# Minibinder design against ester cyclase from Thermomicrobia

Target, ester cyclase (the sequence may be one domain of it): MSKGIPEVVSGLVDAWNAHDPDRVAEFHAPEYVGHDIVQVRPEIGPEGARRAFCRFLRAFPDLELIPDQLLTEGDHAALLWRIRGTHTGTLLRIPPSGRRLEFTGISMLEIRGDRVVRRFTLWDLAGVLRQIGLLPALPEE
Starting minibinder: DPTEEFEKYFKIVEDAIDNPTEETKKKGVKALEAMAQLLLDNRDEFSEDTSEEFVEIWLKFNNLLEELDEDDDDFDELEEELE

Predicted structure:
């Protein structure tokens, strides 16, 4: 029997937290297309997913992905998550700041069988830039 | 002087945006990283306007590089800059 969508999502989260790019890649179908709001070009196939994960893992070698809430409908899932990590590698051409970060994101996933076939992710880039020190803090009233 | 260095690097990135070749793109990437490092190391010496200026050119350059080609596929395996 194929796994249910919550089980597939849980397995993917476990692969992220195991820091295992090959295992992350295996959760994605050959026809996988992934979009991240901060990137113009999509991730394609398991190798695209692997490279995208490696960018985060390099920037945050100690990353922890926290699945805060999962909603499912048909073949689709919406995952509200947080990532915690220490910024010790390059992130989007920003050199390491050494700062401890926590930021929120949401991912829309389409899952067919045991594999992710499509993903769209939005995450709090402005919040990350503020924590790193490249944007000013939000003004107080 | 961190402010003079920032402006020097800013112009290098602007040149890469205005005249993107393999050489200017590589210089622009290194300049962008240096600008970010200057801000991180000298935060009290730079205004909020300068931080916003950096973010604007950083977004513009990243988007340009992604639109142009596969050299952006090296993000995961960033190499030492050319010098």
């Amino acid at each position: 029997m194929s796994k249910g969508i919550p089980e597939v999502v849980s397995g993917l989260v476990d692969a992220w937290n195991a820091h295992d790019p090959d295992r992350v890649a295996e959760f994605h179908a050959p026809e996988y297309v992934g979009h991240d709001i901060v990137q113009v070009r999509p991730e394609i196939g398991p190798e695209g997913a692997r490279r995208a994960f490696c960018r985060f893992l390099r920037a945050f070698p100690d990353l922890e992905l926290i699945p805060d809430q999962l909603l499912t409908e048909g073949d689709h899932a919406a995952l509200l998550w947080r990532i915690r990590g220490t910024h010790t590698g390059t992130l989007l051409r920003i050199p390491p700041s050494g700062r401890r970060l926590e930021f929120t994101g949401i991912s829309m996933l389409e899952i067919r069988g045991d594999r992710v076939v499509r993903r769209f992710t939005l995450w709090d880039l402005a919040g990350v830039l503020r924590q790193i020190g490249l944007l000013p803090a939000l003004p107080e009233e | 002087d961190p402010t003079e260095e920032f402006e020097k690097y800013f112009k290098i990135v602007e040149d890469a945006i205005d005249n993107p070749t393999e050489e200017t793109k590589k210089k622009g990437v290194k300049a962008l990283e240096a600008m970010a490092q200057l801000l991180l190391d000298n935060r009290d010496e730079f205004s909020e306007d300068t931080s916003e200026e950096f973010v604007e050119i950083w977004l513009k350059f990243n988007n340009l590089l992604e639109e142009l080609d596969e050299d952006d596929d090296d993000f995961d395996e960033l190499e030492e800059e050319l010098e």

All structures and binding outcomes on this page are computed predictions, not laboratory measurements.

## E33D and L65W

The first design carries E33D on helix 2 and L65W on helix 3 of the binder, and its predicted binding is weaker than that of the current lead, here the starting design. In the lead, Leu65 rests against the target's Arg93, while Glu33 only grazes Arg93 and Pro95. With both mutations in place, the model settles on no reliable position for either new side chain, so the new contacts cannot be read. Trp is much bulkier than Leu and may not fit beside Arg93, but the pair is not separated here. The starting design stays the lead.

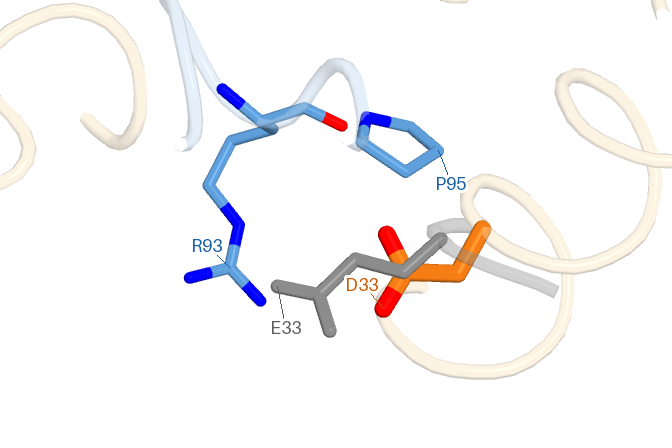
Close-up of E33D near target residues Arg93 and Pro95, with the old side chain in gray, the new one in orange and the target's residues in blue. Here and below, any dashes link polar atoms that lie close in one sampled model; the description keeps to bonds found in a majority of the models.

## E52R and N62E

Both mutations, E52R and N62E, fall on helix 3, and predicted affinity is lower than for the current lead. Glu52 starts with only slight contact to the target's Pro136, whereas Asn62 makes a hydrogen bond to the target's Arg93. Neither replacement is placed reliably by the model. A negative Glu near a positive Arg looks attractive on charge alone, yet that is evidently not enough to rescue this pair. The contacts don't show which mutation does the harm, and neither is kept.

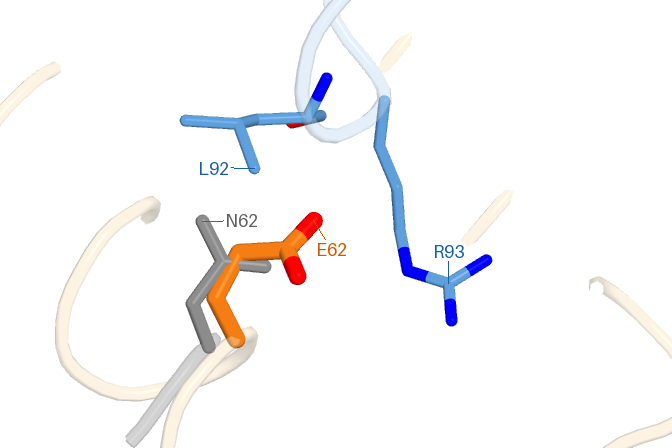
Close-up of N62E near target residues Leu92 and Arg93.

## L40R and N63F

L40R on helix 2 is combined with N63F on helix 3, and the modelled interaction is about as strong as before. Leu40 sits against the target's Ser97, Ile132 and Leu134. Arg40 instead hydrogen-bonds to the backbone of Pro95 and Pro96 and lies against Pro95, Ser97 and Gly133. At position 63, Asn touches the target's Val40, and Phe reaches Val38 as well. Elsewhere, Leu32 of the binder loses its contact with Arg93. The new polar contacts of Arg40 may roughly offset the greasy ones lost with Leu40. The lead does not change, so Leu40 and Asn63 remain.

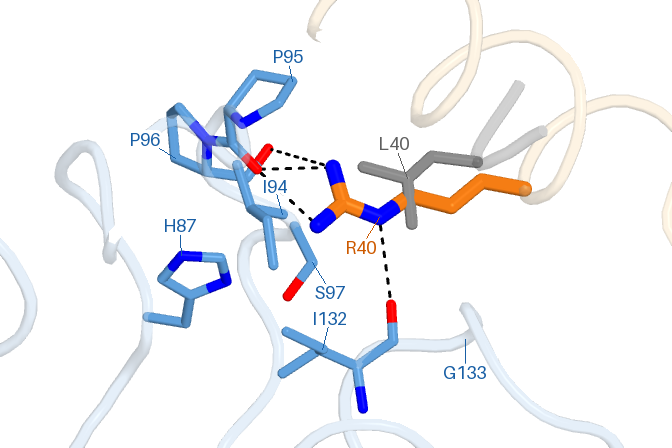
Close-up of L40R near target residues His87, Ile94, Pro95, Pro96, Ser97, Ile132 and Gly133.

## V29I and L78Y

Here V29I on helix 2 joins L78Y in a loop near the end of the binder, with predicted binding essentially unchanged. Val29 has only a light touch on the target's Arg93, and the slightly larger Ile29 makes firmer contact. Leu78 lies against the target's Arg58, but Tyr78 has no lasting contact with the target. The backbones of Glu66 and Glu67 also gain hydrogen bonds to Arg41. Gains and losses probably balance, and the current lead stands without either mutation.

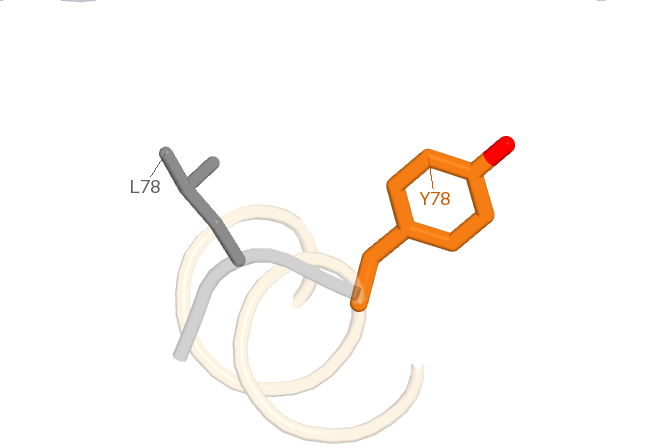
Close-up of L78Y, with the old binder laid onto the new pose and no target residue close enough to be drawn.

## L32V and E52Y

With L32V on helix 2 and E52Y on helix 3, predicted affinity is higher than for the current lead. Val32 keeps the contact that Leu32 makes with the target's Arg93. The larger difference is at position 52, where Glu only brushes Pro136 and Tyr sits against both Leu135 and Pro136. An aromatic ring likely suits this nonpolar patch better than a charged side chain does. Glu33 also gains contact with Arg93. The two mutations are not tested apart, but both carry forward, and this design becomes the current lead.

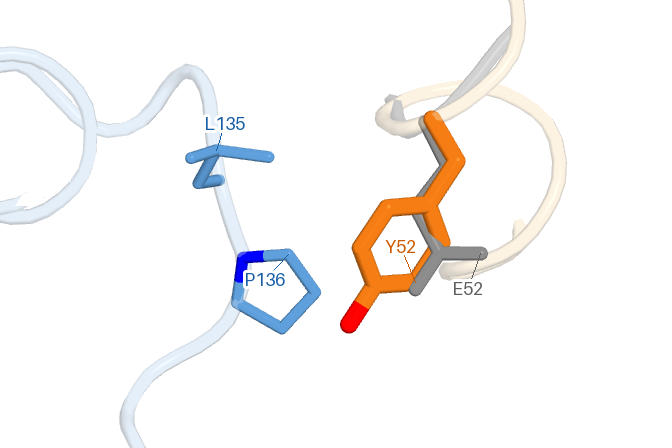
Close-up of E52Y near target residues Leu135 and Pro136.

## F54Y and E66D

Two more helix 3 positions change, F54Y and E66D, and the modelled interaction gets stronger. Tyr54 keeps Phe54's contact with the target's Leu134. Asp66 still hydrogen-bonds to the backbone of Val40 and touches that residue, but gives up Glu66's contact with Gln39 and its hydrogen bond to the backbone of Arg41. Other binder residues compensate: Glu33 now meets Pro95, Ser51 meets Pro136, and the backbone of Glu70 hydrogen-bonds to Arg41, though Val55 loses Leu135. These added contacts may account for the gain, which cannot be assigned to one mutation. Both are kept in the new lead.

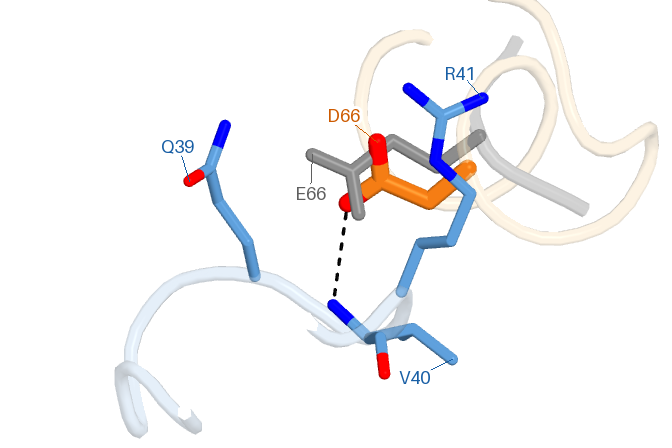
Close-up of E66D near target residues Gln39, Val40 and Arg41.

## D74N and E77F

D74N and E77F both lie in the loop near the end of the binder, and predicted binding stays about level with the current lead. Position 74 has no lasting contact with the target before or after. Glu77 forms a salt bridge with the target's Arg58, which uncharged Phe77 cannot do; it only skims that residue. The backbone hydrogen bond from Glu70 to Arg41 disappears too. The salt bridge seems to contribute little to the prediction. Asp74 and Glu77 stay in the lead.

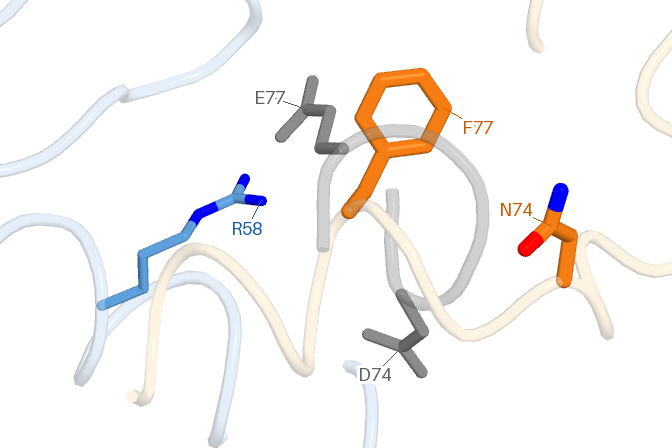
Close-up of D74N and E77F near target residue Arg58, with the old binder laid onto the new pose.

## Y52W and F61K

Y52W and F61K, both on helix 3, leave predicted binding far weaker. Tyr52 lies against the target's Leu135 and Pro136, while Phe61 has no lasting contact with the target. The model finds no dependable placement for Trp52 or Lys61. Trp is also aromatic but larger than Tyr, so size may be part of the problem; F61K could equally contribute. The lead retains Tyr52 and Phe61.

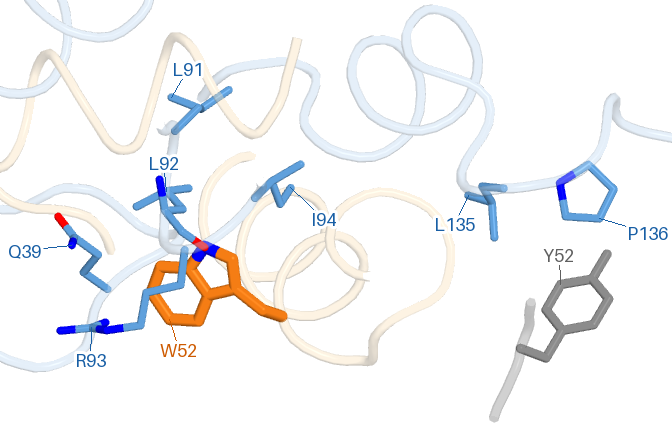
Close-up of Y52W near target residues Gln39, Leu91, Leu92, Arg93, Ile94, Leu135 and Pro136, with the variant laid onto the earlier design's pose.

## E33D and E77H

E33D returns, now with E77H in the end loop, and predicted affinity is far lower than for the current lead. Glu33 touches the target's Arg93 and Pro95; the shorter Asp33 hardly reaches them. His77 loses the salt bridge with Arg58, and Glu70's backbone hydrogen bond to Arg41 goes as well. Those last two losses also occur with D74N and E77F, where the prediction holds level, so the shorter side chain at position 33 is the likelier cause. That remains an inference, and the lead is unchanged.

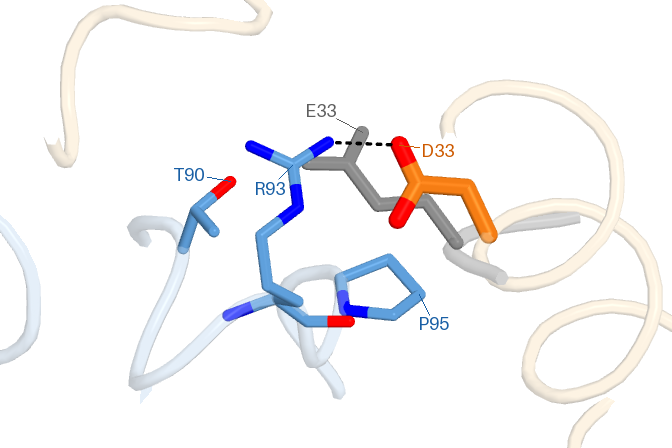
Close-up of E33D near target residues Thr90, Arg93 and Pro95.

## Y52F and Y54W

Y52F and Y54W change two neighboring aromatic residues on helix 3, and the modelled interaction gets weaker. Phe52 keeps Tyr52's contacts with the target's Leu135 and Pro136. Trp54 keeps Leu134 and adds Ile94. Val55 also regains Leu135, although Ser51 loses Pro136. On contacts alone, this design looks no poorer than the lead, so they do not explain the result. Both tyrosines stay.

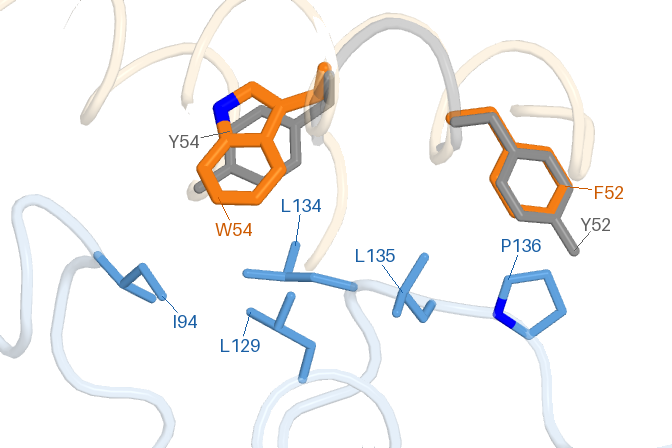
Close-up of Y54W and Y52F near target residues Ile94, Leu129, Leu134, Leu135 and Pro136.

## E48H and Y52R

This design pairs E48H with Y52R, both on helix 3, and its predicted binding is weaker. His48 rests against the target's Pro136 just as Glu48 does. Arg52, by contrast, has no lasting contact where Tyr52 meets Leu135 and Pro136. A charged Arg is probably a poor match for that nonpolar patch. Glu79 gains a salt bridge with the target's Arg50, while Glu77 loses its own with Arg58 and Glu70 its backbone hydrogen bond to Arg41. The current lead keeps Glu48 and Tyr52.

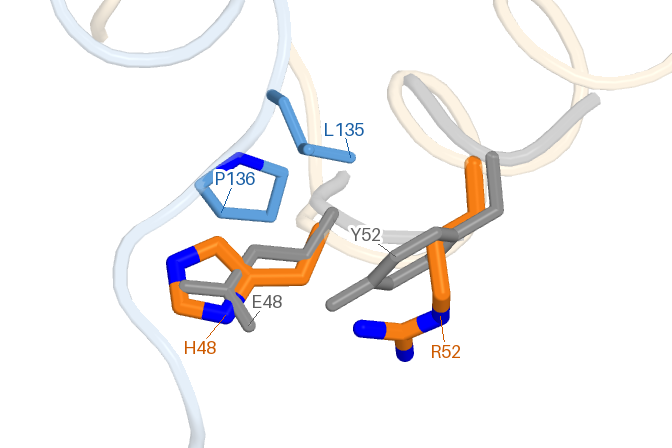
Close-up of Y52R and E48H near target residues Leu135 and Pro136.

## D74M and E77K

D74M and E77K revisit the end loop, and predicted affinity shows no clear change. Neither Asp74 nor Met74 has lasting contact with the target. Lys77 reverses the charge of Glu77 and loses the salt bridge with the target's Arg58; Glu70's backbone hydrogen bond to Arg41 is lost again. Even a like charge is tolerated here, perhaps because position 77 matters little to the modelled interface. The lead continues without these mutations.

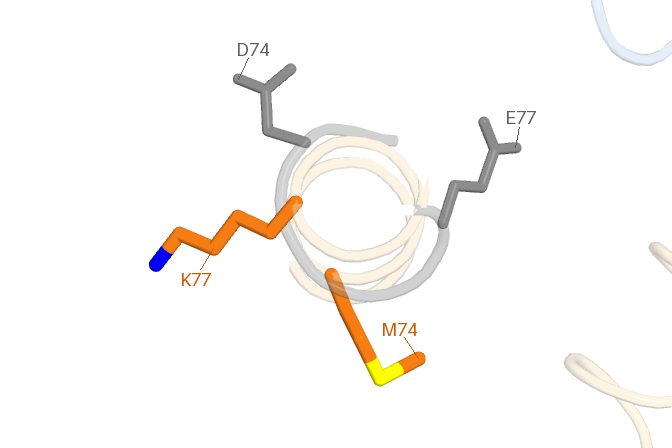
Close-up of D74M and E77K, with the old binder laid onto the new pose and no target residue close enough to be drawn.

## E33M and A36F

Two helix 2 positions facing the target change together, E33M and A36F, and the modelled interaction becomes far weaker. Glu33 contacts the target's Arg93 and Pro95, and the small Ala36 sits against Pro95 and Leu134. The model gives no trustworthy position for either replacement. Phe is much larger than Ala and may not fit there, though E33M also removes a negative charge beside Arg93. Glu33 and Ala36 remain in the lead.

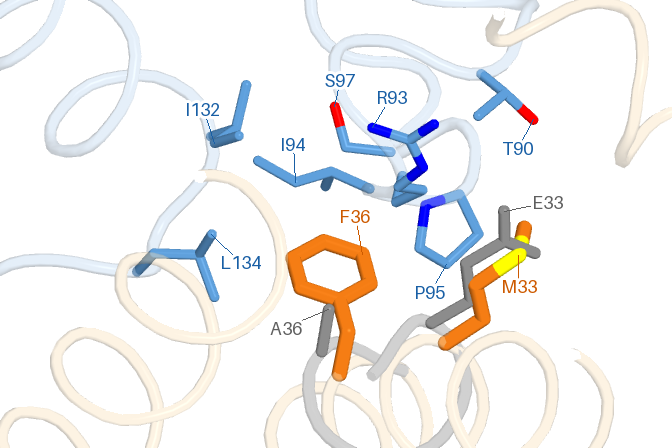
Close-up of A36F and E33M near target residues Thr90, Arg93, Ile94, Pro95, Ser97, Ile132 and Leu134.

## F61H and L65T

F61H and L65T sit on helix 3, and predicted binding is weaker than the current lead's. Position 61 has no lasting contact with the target as either Phe or His. Leu65 rests against the target's Arg93, whereas the smaller Thr65 scarcely meets it. Glu33 loses Pro95, and Glu70 its backbone hydrogen bond to Arg41. The reduced contact at position 65 may contribute, but F61H is not ruled out. Neither mutation is carried forward.

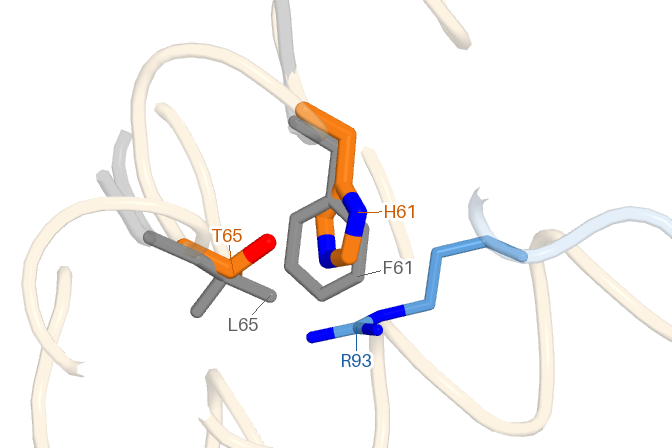
Close-up of L65T and F61H near target residue Arg93.

## A36M and D69E

A36M on helix 2 comes with D69E in the loop after helix 3, and predicted affinity is far lower. Met36 keeps Ala36's contacts with the target's Pro95 and Leu134. Asp69 has a salt bridge and a backbone hydrogen bond to Arg41; Glu69 still touches Arg41 but makes neither. Val55 gains Leu135 and Ser51 loses Pro136. Met's extra bulk may fit poorly at position 36, but the contacts do not settle the matter. The lead keeps Ala36 and Asp69.

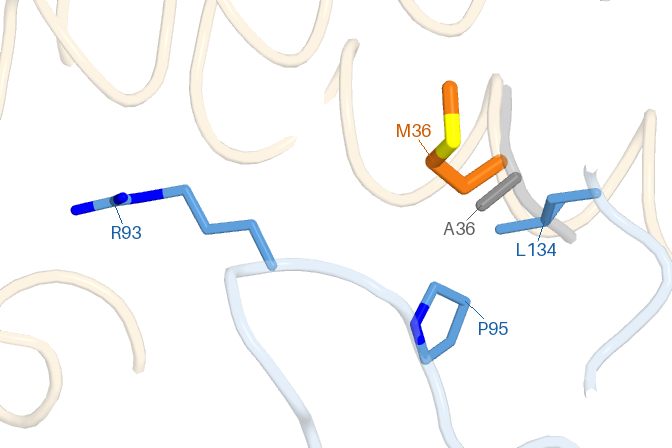
Close-up of A36M near target residues Arg93, Pro95 and Leu134.

## K27H and D69G

K27H on helix 2 and D69G in the loop after helix 3 give stronger predicted binding than the current lead. Position 27 has no lasting contact with the target before or after. Gly69 all but gives up Arg41, losing Asp69's salt bridge and backbone hydrogen bond. Asp66 now supplies both, and the backbone of Asp71 hydrogen-bonds to Arg93, while Glu77 loses its salt bridge with Arg58. Asp66's negative charge probably makes up for the one removed at position 69. Losing Asp69's links therefore cannot by itself explain the poor result with A36M and D69E. Both mutations enter the lead.

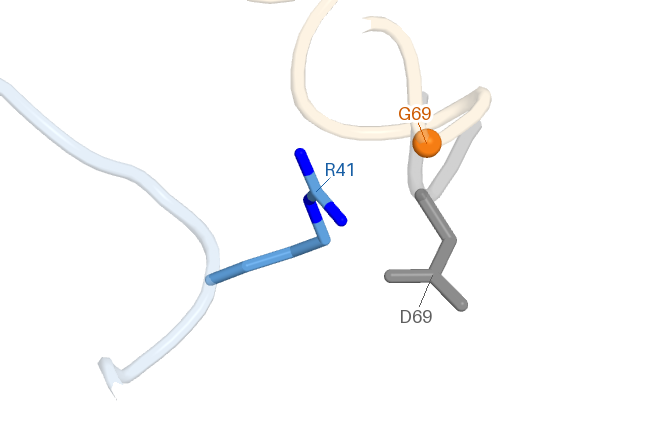
Close-up of D69G near target residue Arg41.

## The best design

The best design overall is this last lead, which combines K27H, L32V, E52Y, F54Y, E66D and D69G. Its predicted binding is far stronger than the starting design's.

Best design: DPTEEFEKYFKIVEDAIDNPTEETKKHGVKAVEAMAQLLLDNRDEFSEDTSYEYVEIWLKFNNLLDELGEDDDDFDELEEELE

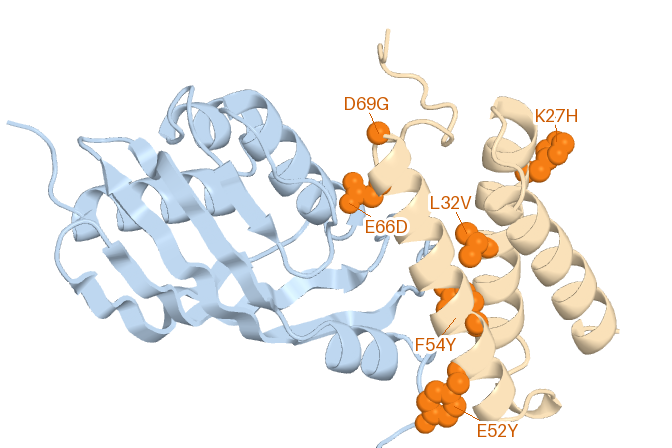
The whole complex, with the target in pale blue, the binder in pale orange and the side chains that differ from the start shown as orange spheres.

## What this target wants from a binder

The predictions favor a nonpolar center with charged and polar contacts around it. On helix 3, Trp58 touches the target's Leu92, Ile94, Leu125 and Leu129 and hydrogen-bonds to the backbone of Leu92; it is never varied, so its importance is inferred from contacts alone. Position 52 favors Tyr against Leu135 and Pro136. Arg, Trp and Phe there all appear in weaker designs, each alongside another mutation. Tyr also serves well at position 54, while Trp is doubtful.

On helix 2, position 36 favors a small Ala, since both larger replacements occur in far weaker designs. Glu is the safest choice at position 33, beside Arg93 and Pro95; Asp and Met fare worse in every pairing. Leu65 suits Arg93 better than Trp or Thr appears to. Leu40 fits its nonpolar surroundings, although Arg is tolerated in the one pair that tests it.

Around the edge, the target's arginines favor acidic partners, above all Asp66 at Arg41. Charge alone is no guarantee: N62E belongs to a weaker design, and position 69 does well as Gly once Asp66 engages Arg41. Position 77 tolerates Phe or Lys, so its salt bridge looks dispensable. The main things to avoid are excess bulk at position 36, a charged side chain at position 52 and a shortened side chain at position 33. Because the mutations are tested in pairs, each of these preferences remains provisional.